User: The target is the N-terminal Ras-GEF domain-containing protein from Panheteroptera.

Target sequence: MLQAVVYREGNLVSGRLEALIQHMVPTNDYYPDRAFLFAFLLTSRLFVKPHDLLGQICNESSAKEKMEGPSQPLIRLIGEWSETFPYDFRDERVMSHVREVAESCVGLEEDTRGEVSLVLQSLLEKLTSLERYEAYIHSVRAHATASLGSLSQVSL

Starting minibinder sequence: MREILEILLADPGLLRRFIRRFAEFVAAIADGDDEEVIREKFREVYREVRRAERELRRRRRRRRR

Predicted complex (target, then binder):
């Protein structure tokens, strides 16, 4: 309930904070600093969903770079986003945007294609690592539950 | 960016200031404050993250020495 109220207010706020969202949009001459990326990615989830935010960034970047624009800054942004908030990339709607950006880079220079491959590989490794970590946490919970069950049965 | 999170969690002074500013941002959203107020609260969160990043760089320089 409290989260639903904050999210509802966050939807109203997302229109108010358009200027800050614009600061996430990289161009040939601009890339957000890491402190801004961290602060905005952390705070923005209170008023805009990650998949909506990434979609807006991709759309704005495409509009500014109609030609062979800075797909490389977008790939870099995705890579840095996944470094700290890899859970966002478990959402298929987020990954849909990632695939679109990666596909837009296919016809570009080999250096750009190489960077795309490295970012996607790193992202896959992080998602695999999260899956292993969740499996470990699940097994710890299962063990703790079994131990409590044993204590309940007075099994020493 | 992961190192920024780690230093925030490891340094009590940085953590206290960051959490205070983050909580004020959450309150501004929840209270339905004006865009200008919410932006200023965001900038305060951003300043604390920059402080943490500068501290991280200082610790890296000491480590190399």
């Amino acid at each position: 309930m409290l989260q639903a109220v904050v999210y509802r207010e966050g939807n109203l706020v997302s229109g108010r904070l358009e200027a800050l969202i614009q600061h996430m949009v990289p161009t040939n001459d601009y890339y957000p600093d890491r402190a801004f990326l961290f602060a905005f990615l952390l705070t923005s989830r209170l008023f805009v969903k990650p998949h909506d935010l990434l979609g807006q960034i991709c759309n704005e970047s495409s509009a500014k770079e109609k030609m062979e624009g800075p797909s490389q800054p977008l790939i870099r942004l995705i890579g840095e986003w996944s470094e700290t908030f890899p859970y966002d990339f478990r959402d298929e709607r987020v990954m849909s945007h990632v695939r679109e950006v990666a596909e837009s880079c296919v016809g570009l220079e080999e250096d750009t294609r190489g960077e795309v491959s490295l970012v996607l590989q790193s992202l896959l490794e992080k998602l695999t690592s999260l899956e292993r970590y969740e499996a470990y946490i699940h097994s710890v919970r299962a063990h703790a539950t079994a131990s409590l069950g044993s204590l309940s049965q007075v099994s020493l | 960016m992961r190192e920024i999170l780690e230093i925030l969690l490891a340094d009590p002074g940085l953590l206290r200031r960051f959490i205070r500013r983050f909580a004020e941002f959450v309150a501004a959203i929840a209270d339905g404050d004006d865009e200008e107020v919410i932006r200023e609260k965001f900038r305060e969160v951003y300043r604390e993250v920059r402080r943490a990043e500068r501290e991280l760089r200082r610790r890296r320089r000491r480590r190399r020495r």

Reply: All structures and outcomes here are predicted by models, and none has been checked by experiment.

User: What happens if the binder has Ile29 changed to Ala, Ile38 to Phe and Arg43 to Pro?

Reply: Predicted affinity falls sharply, and the mutant has no reliable binding pose. Ile29, in the binder's second helix, rested on target Val13, and Ile38, in the third, on target Leu17. Arg43 had no stable partner, but proline there could disrupt the third helix. Any of these changes may be responsible, and the starting sequence remains the working design.

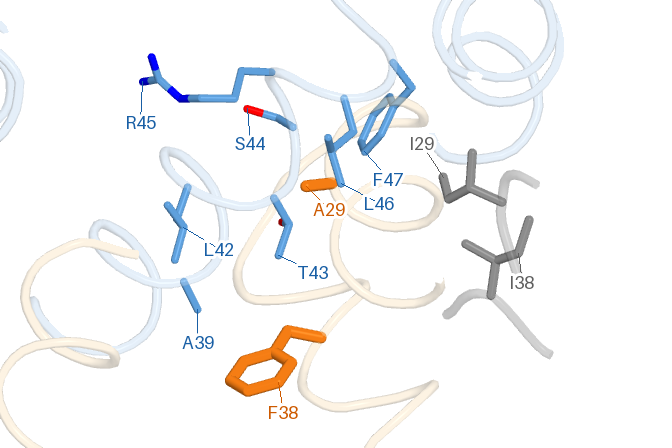
Ile29 to Ala and Ile38 to Phe, overlaid on the starting pose near target Leu42, Thr43, Leu46 and Phe47, with old side chains gray, new ones orange and target residues blue. Here and below, any dashes link polar atoms that lie close in one sampled model; a bond that most other predictions lack is treated as absent in the text.

User: What about Leu15 to Gly, Ile29 to Val and Glu53 to Asp?

Reply: This mutant is a better predicted binder and becomes the working design. In the third helix, Glu53 only grazed target Arg34 and Ala35, whereas the shorter Asp lies against Arg34 and forms a salt bridge. That is a plausible source of the gain, though it is not isolated. Val29 gives up target Val13 and just brushes Arg16, while position 15 has no lasting target contact before or after.

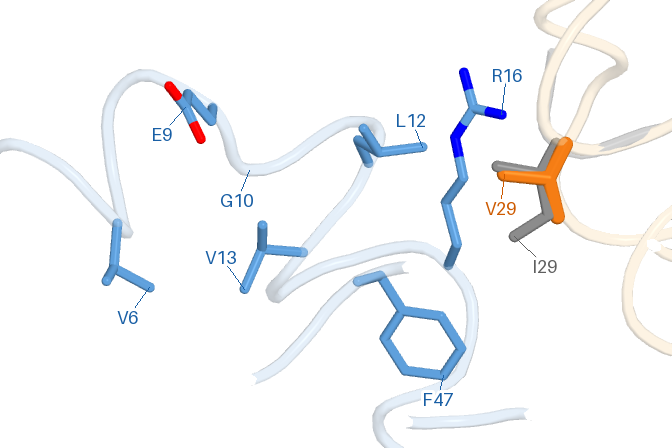
Ile29 to Val, with target Val13, Arg16 and Phe47.

User: How do Phe22 to Lys and Phe42 to Gln fare?

Reply: Predicted binding is far weaker, with no dependable pose, so neither is kept. The binder's Phe22 covered target Leu42 and Thr43, and its Phe42, in the third helix, sat among target Leu20, Phe36, Ala39, Phe40 and Thr43. Polar side chains probably suit this largely hydrophobic surface poorly.

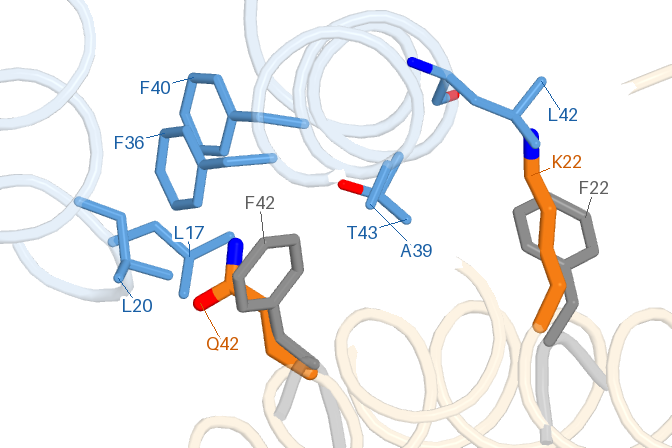
Phe42 to Gln and Phe22 to Lys, overlaid on the earlier pose by target Leu20, Phe36, Phe40, Leu42 and Thr43.

User: And Val29 to Ile with Asp53 to Arg?

Reply: The modelled interaction gets much weaker, and both changes are dropped. Ile29 actually gains contact, reaching target Val13 and Phe47 and making a backbone hydrogen bond with Arg16. Arg53, however, replaces the salt bridge with a positive charge beside target Arg34, and repulsion is a likely culprit. The binder's first helix also loses contacts with target Arg34, Phe38 and Thr84.

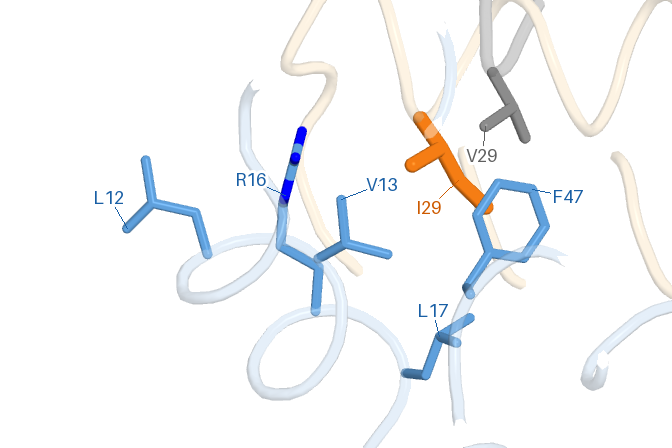
Val29 to Ile, with target Val13, Arg16 and Phe47.

User: What does Phe22 to His do alone?

Reply: Predicted affinity is about the same, so the working design keeps Phe. His22 still meets target Thr43 but loses Leu42. A smaller, more polar ring appears to be tolerated here, with no advantage.

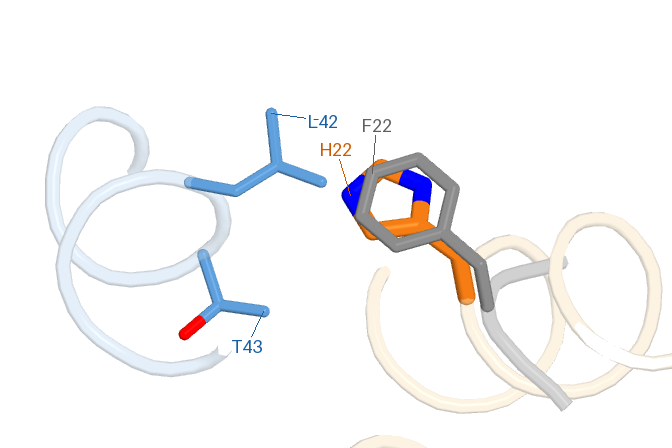
Phe22 to His, beside target Leu42 and Thr43.

User: Suppose Phe22 goes to Leu and Val45 to Ser.

Reply: That makes a much poorer predicted binder, which cannot be placed confidently and is set aside. Leu removes the flat ring that lay on target Leu42 and Thr43. Val45, in the third helix, only skimmed target Ala39 and Thr43, but Ser is more polar and less favorable in a helix, so the binder's fold could also suffer. The effects cannot be separated.

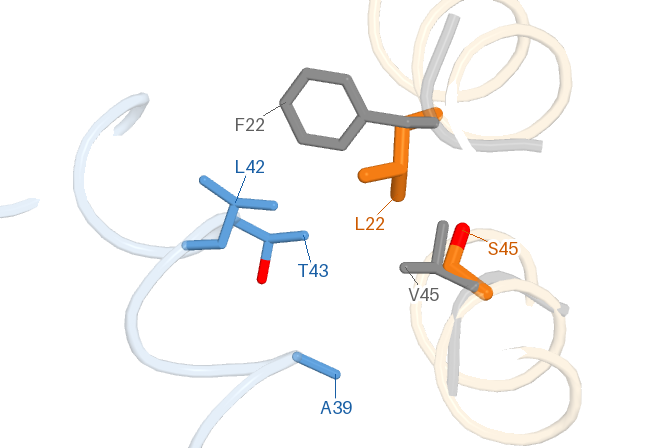
Phe22 to Leu and Val45 to Ser, overlaid on the earlier pose near target Ala39, Leu42 and Thr43.

User: What comes of Leu8 to Asn, Arg39 to Asn and Val49 to Ile?

Reply: Predicted affinity drops steeply, and the working design stands. Leu8, in the first helix, leaned on target Phe38, a contact that Asn does not keep. Position 39 stays marginal near target Arg16, and Ile49 adds target Ala39 to Ala35 and Phe38. The pose shifts, and the binder's Phe18 also leaves Phe38, so poorer hydrophobic cover of that ring may contribute.

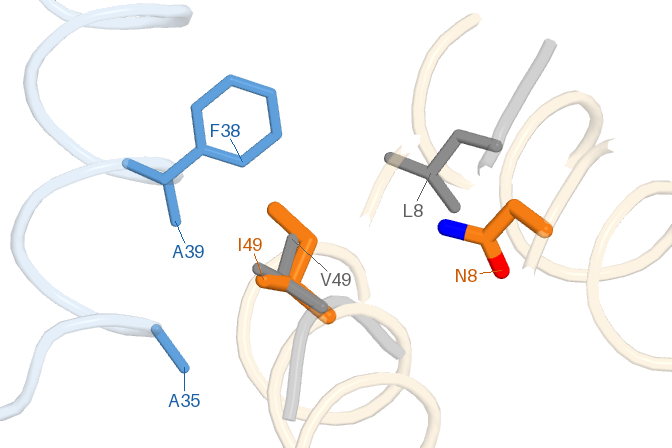
Val49 to Ile and Leu8 to Asn, with target Ala35, Phe38 and Ala39.

User: What about Phe22 to Tyr?

Reply: Predicted binding is stronger, and Tyr22 joins the working design. The ring keeps Phe's contacts with target Leu42 and Thr43 and adds a hydrogen bond to the backbone of Leu42. This change alone accounts for the gain, probably because the hydroxyl finds a partner without sacrificing packing. Elsewhere, the binder's Met1 picks up target Phe85.

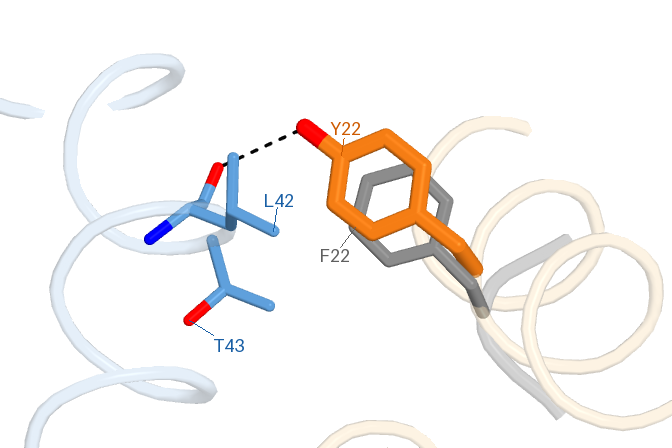
Phe22 to Tyr, beside target Leu42 and Thr43.

User: How about Arg2 to Leu, Glu3 to Asp and Arg60 to Glu?

Reply: The modelled interaction is essentially unchanged, and none is adopted. At the start of the first helix, Leu2 trades a backbone hydrogen bond with target Thr84 for packing, and the shorter Asp3 loses Glu's salt bridge to target Arg34. Glu60 removes a like charge near Arg34 but hardly touches it. These effects may cancel, or each may be small.

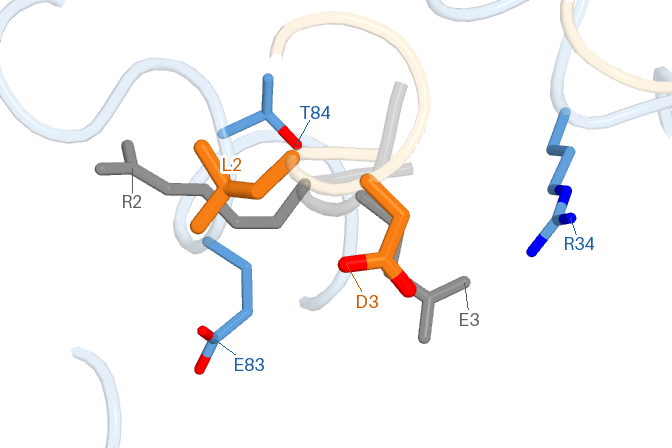
Arg2 to Leu and Glu3 to Asp, with target Arg34, Glu83 and Thr84.

User: And Phe25 to Tyr, Val49 to Gly and Asp53 to Lys?

Reply: Predicted affinity falls a long way and no convincing pose emerges, so these are discarded. Phe25, in the second helix, lay on target Thr43, Leu46 and Phe47, where a hydroxyl may not fit. Gly49 removes the side chain that met target Ala35, Phe38 and Ala39, and Lys53 reverses the charge facing target Arg34. Each could plausibly hurt.

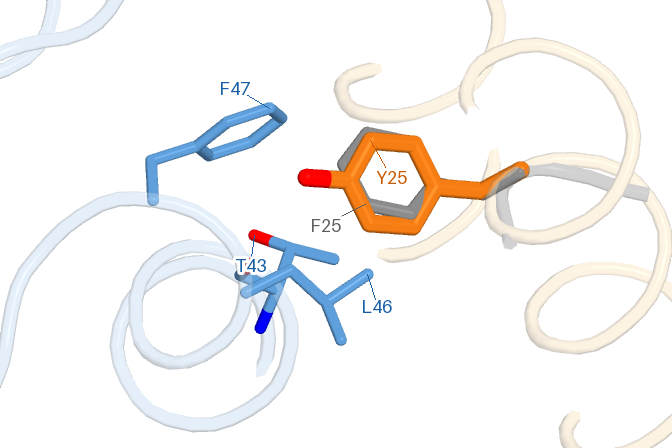
Phe25 to Tyr, overlaid on the earlier pose by target Thr43, Leu46 and Phe47.

User: What happens with Met1 to Glu, Phe18 to Ala and Asp53 to Gln?

Reply: The mutant is a far poorer predicted binder with an uncertain pose, and it is not retained. The binder's terminal Met1 nestled against target Leu37, Phe38, Thr84 and Phe85, and its Phe18, in the second helix, spanned target Phe38 and Leu42. Glu and Ala would likely give up much of that packing, while neutral Gln53 cannot form a salt bridge with target Arg34.

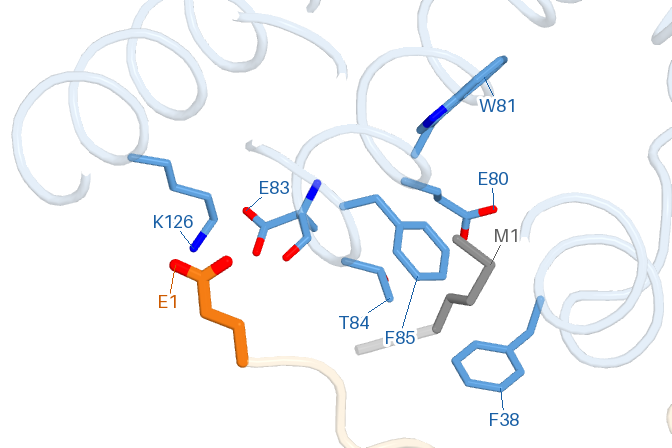
Met1 to Glu, overlaid on the earlier pose near target Phe38, Glu80, Thr84 and Phe85.

User: What about Ile4 to Leu with Phe25 to Trp?

Reply: Predicted binding is much weaker, so both are left behind. The contacts do not explain it well: Leu4 still meets target Arg34 and Phe38, and Trp25 still meets target Thr43, Leu46 and Phe47. Elsewhere, the binder's Met1 loses target Phe85 and its Tyr46 loses target Ala39. The larger ring might disturb the fit, but Leu4 could equally be involved.

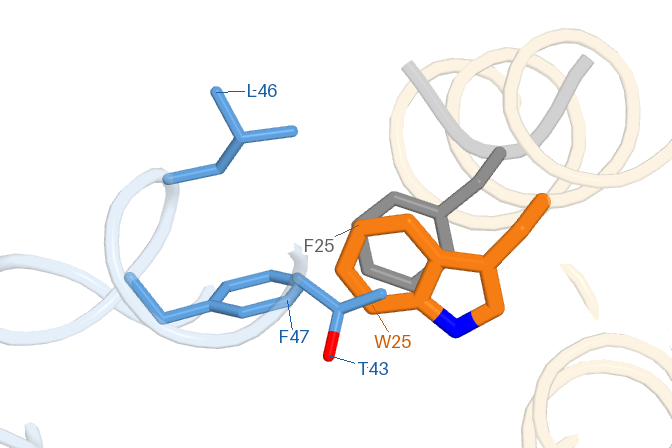
Phe25 to Trp, with target Thr43, Leu46 and Phe47.

User: How do Arg39 to Leu and Asp53 to Leu compare?

Reply: Predicted affinity holds about level, and the working design stays as it is. In the third helix, Arg39 hydrogen-bonded to the backbone of target Arg16, whereas Leu packs against Arg16, Leu17 and Leu20. Leu53 loses the salt bridge to target Arg34 and only grazes Ala35. The new packing may offset that loss, and the bridge is evidently dispensable in this combination.

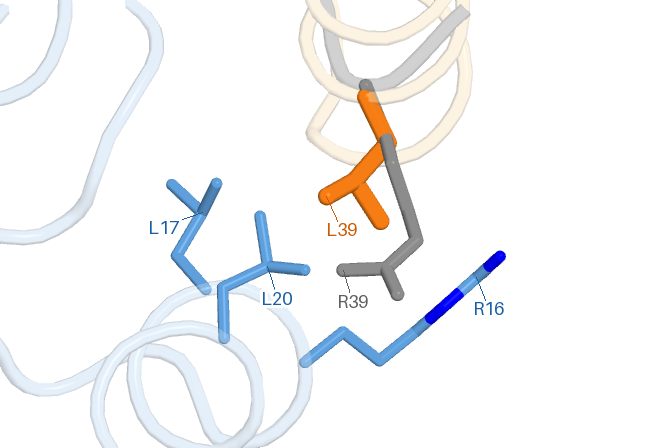
Arg39 to Leu, with target Arg16, Leu17 and Leu20.

User: And Phe25 to Asp with Arg43 to Gln?

Reply: The modelled interaction becomes far weaker, with no trustworthy pose, and neither change carries forward. Asp puts a small, charged group where Phe25 covered target Thr43, Leu46 and Phe47. The binder's Arg43 had no persistent target contact, so losing the ring is the likelier cause.

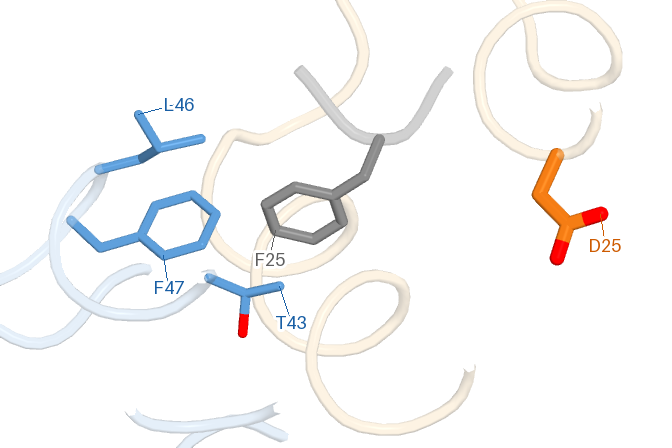
Phe25 to Asp, overlaid on the earlier pose by target Thr43, Leu46 and Phe47.

User: What do Leu5 to Arg and Arg39 to Val give?

Reply: Predicted affinity rises, making this mutant the working design. Val39 exchanges Arg's hydrogen bond for packing on target Arg16 and Leu17, and the binder's nearby Glu35 gains hydrogen bonds to their backbone. A compact, uncharged side chain may let this region settle closer. Arg5, in the first helix, keeps target Phe38 but loses Thr84, and its share in the gain is unknown.

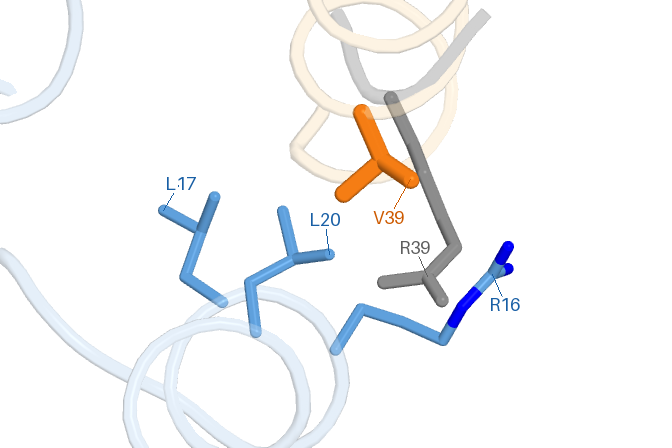
Arg39 to Val, with target Arg16, Leu17 and Leu20.

User: What about Glu3 to Gln and Val26 to Ala?

Reply: Predicted binding barely moves, so neither is taken up. Gln3 loses the salt bridge to target Arg34. Ala26, in the second helix, only brushes target Leu46, where Val had packed, though the binder's Tyr22 now reaches that leucine. Both original contacts seem to be secondary.

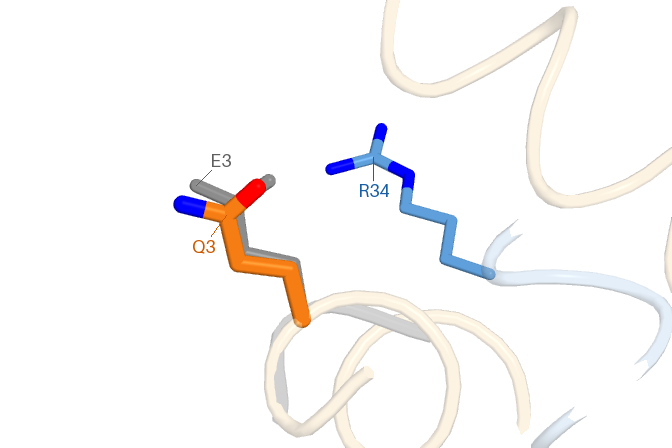
Glu3 to Gln, beside target Arg34.

User: And Val29 to Leu?

Reply: There is no appreciable difference in predicted affinity, and Val stays. Val29 rests on target Leu46 in the working design. Leu keeps that contact and extends to target Phe47, but the binder's Val26 loses Leu46, so the packing seems merely redistributed.

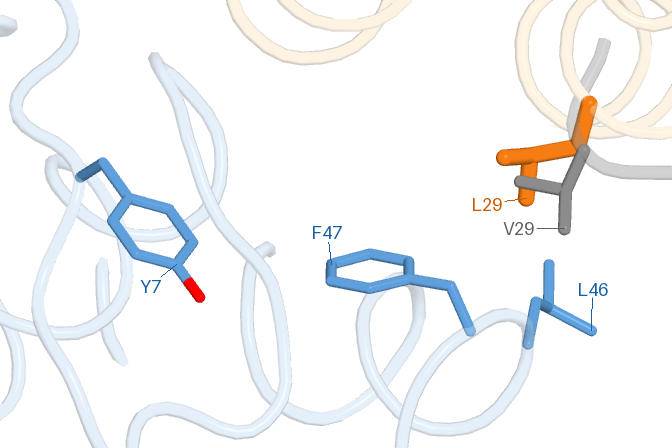
Val29 to Leu, with target Tyr7, Leu46 and Phe47.

User: Which design is best overall?

Reply: The current working design is a far better predicted binder than the start, and its interface is modelled with confidence. It carries Leu5 to Arg, Leu15 to Gly, Phe22 to Tyr, Ile29 to Val, Arg39 to Val and Glu53 to Asp.

Final sequence: MREIREILLADPGLGRRFIRRYAEFVAAVADGDDEEVIVEKFREVYREVRRADRELRRRRRRRRR

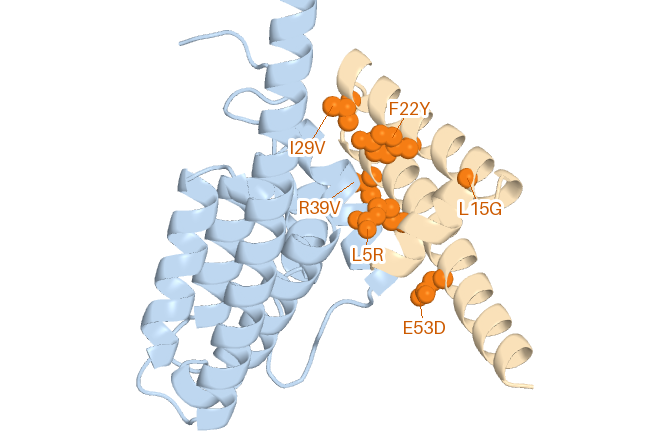
The whole final complex, with the target pale blue, the binder pale orange and side chains that differ from the start as orange spheres.

User: What does this target want from a binder?

Reply: The predictions favor broad hydrophobic cover of the target helix running from Arg34 to Phe47. The binder's Met1, Ile4, Leu8, Phe18 and Val49 surround target Phe38. Its Phe25 lies on target Thr43, Leu46 and Phe47, and its Phe42 sits among target Leu20, Phe36 and Phe40. Tyr is favored at binder position 22, combining ring packing with a hydrogen bond to the backbone of target Leu42. The binder's Tyr46 similarly packs while hydrogen-bonding to target Asp33, although it is never varied.

Around that core, the predictions favor Asp at binder position 53, facing target Arg34, and a compact hydrophobic residue such as Val at 39, against target Arg16 and Leu17, with Glu35 bonding to their backbone. Binder positions 3, 26 and 29 tolerate some variation.

They argue against a positive charge at binder position 53, polar or tiny replacements for the hydrophobic core, larger rings at 25 and proline within a helix. These warnings come from mutants with several changes, so each is less certain than the predicted benefit of Tyr22, which is seen on its own.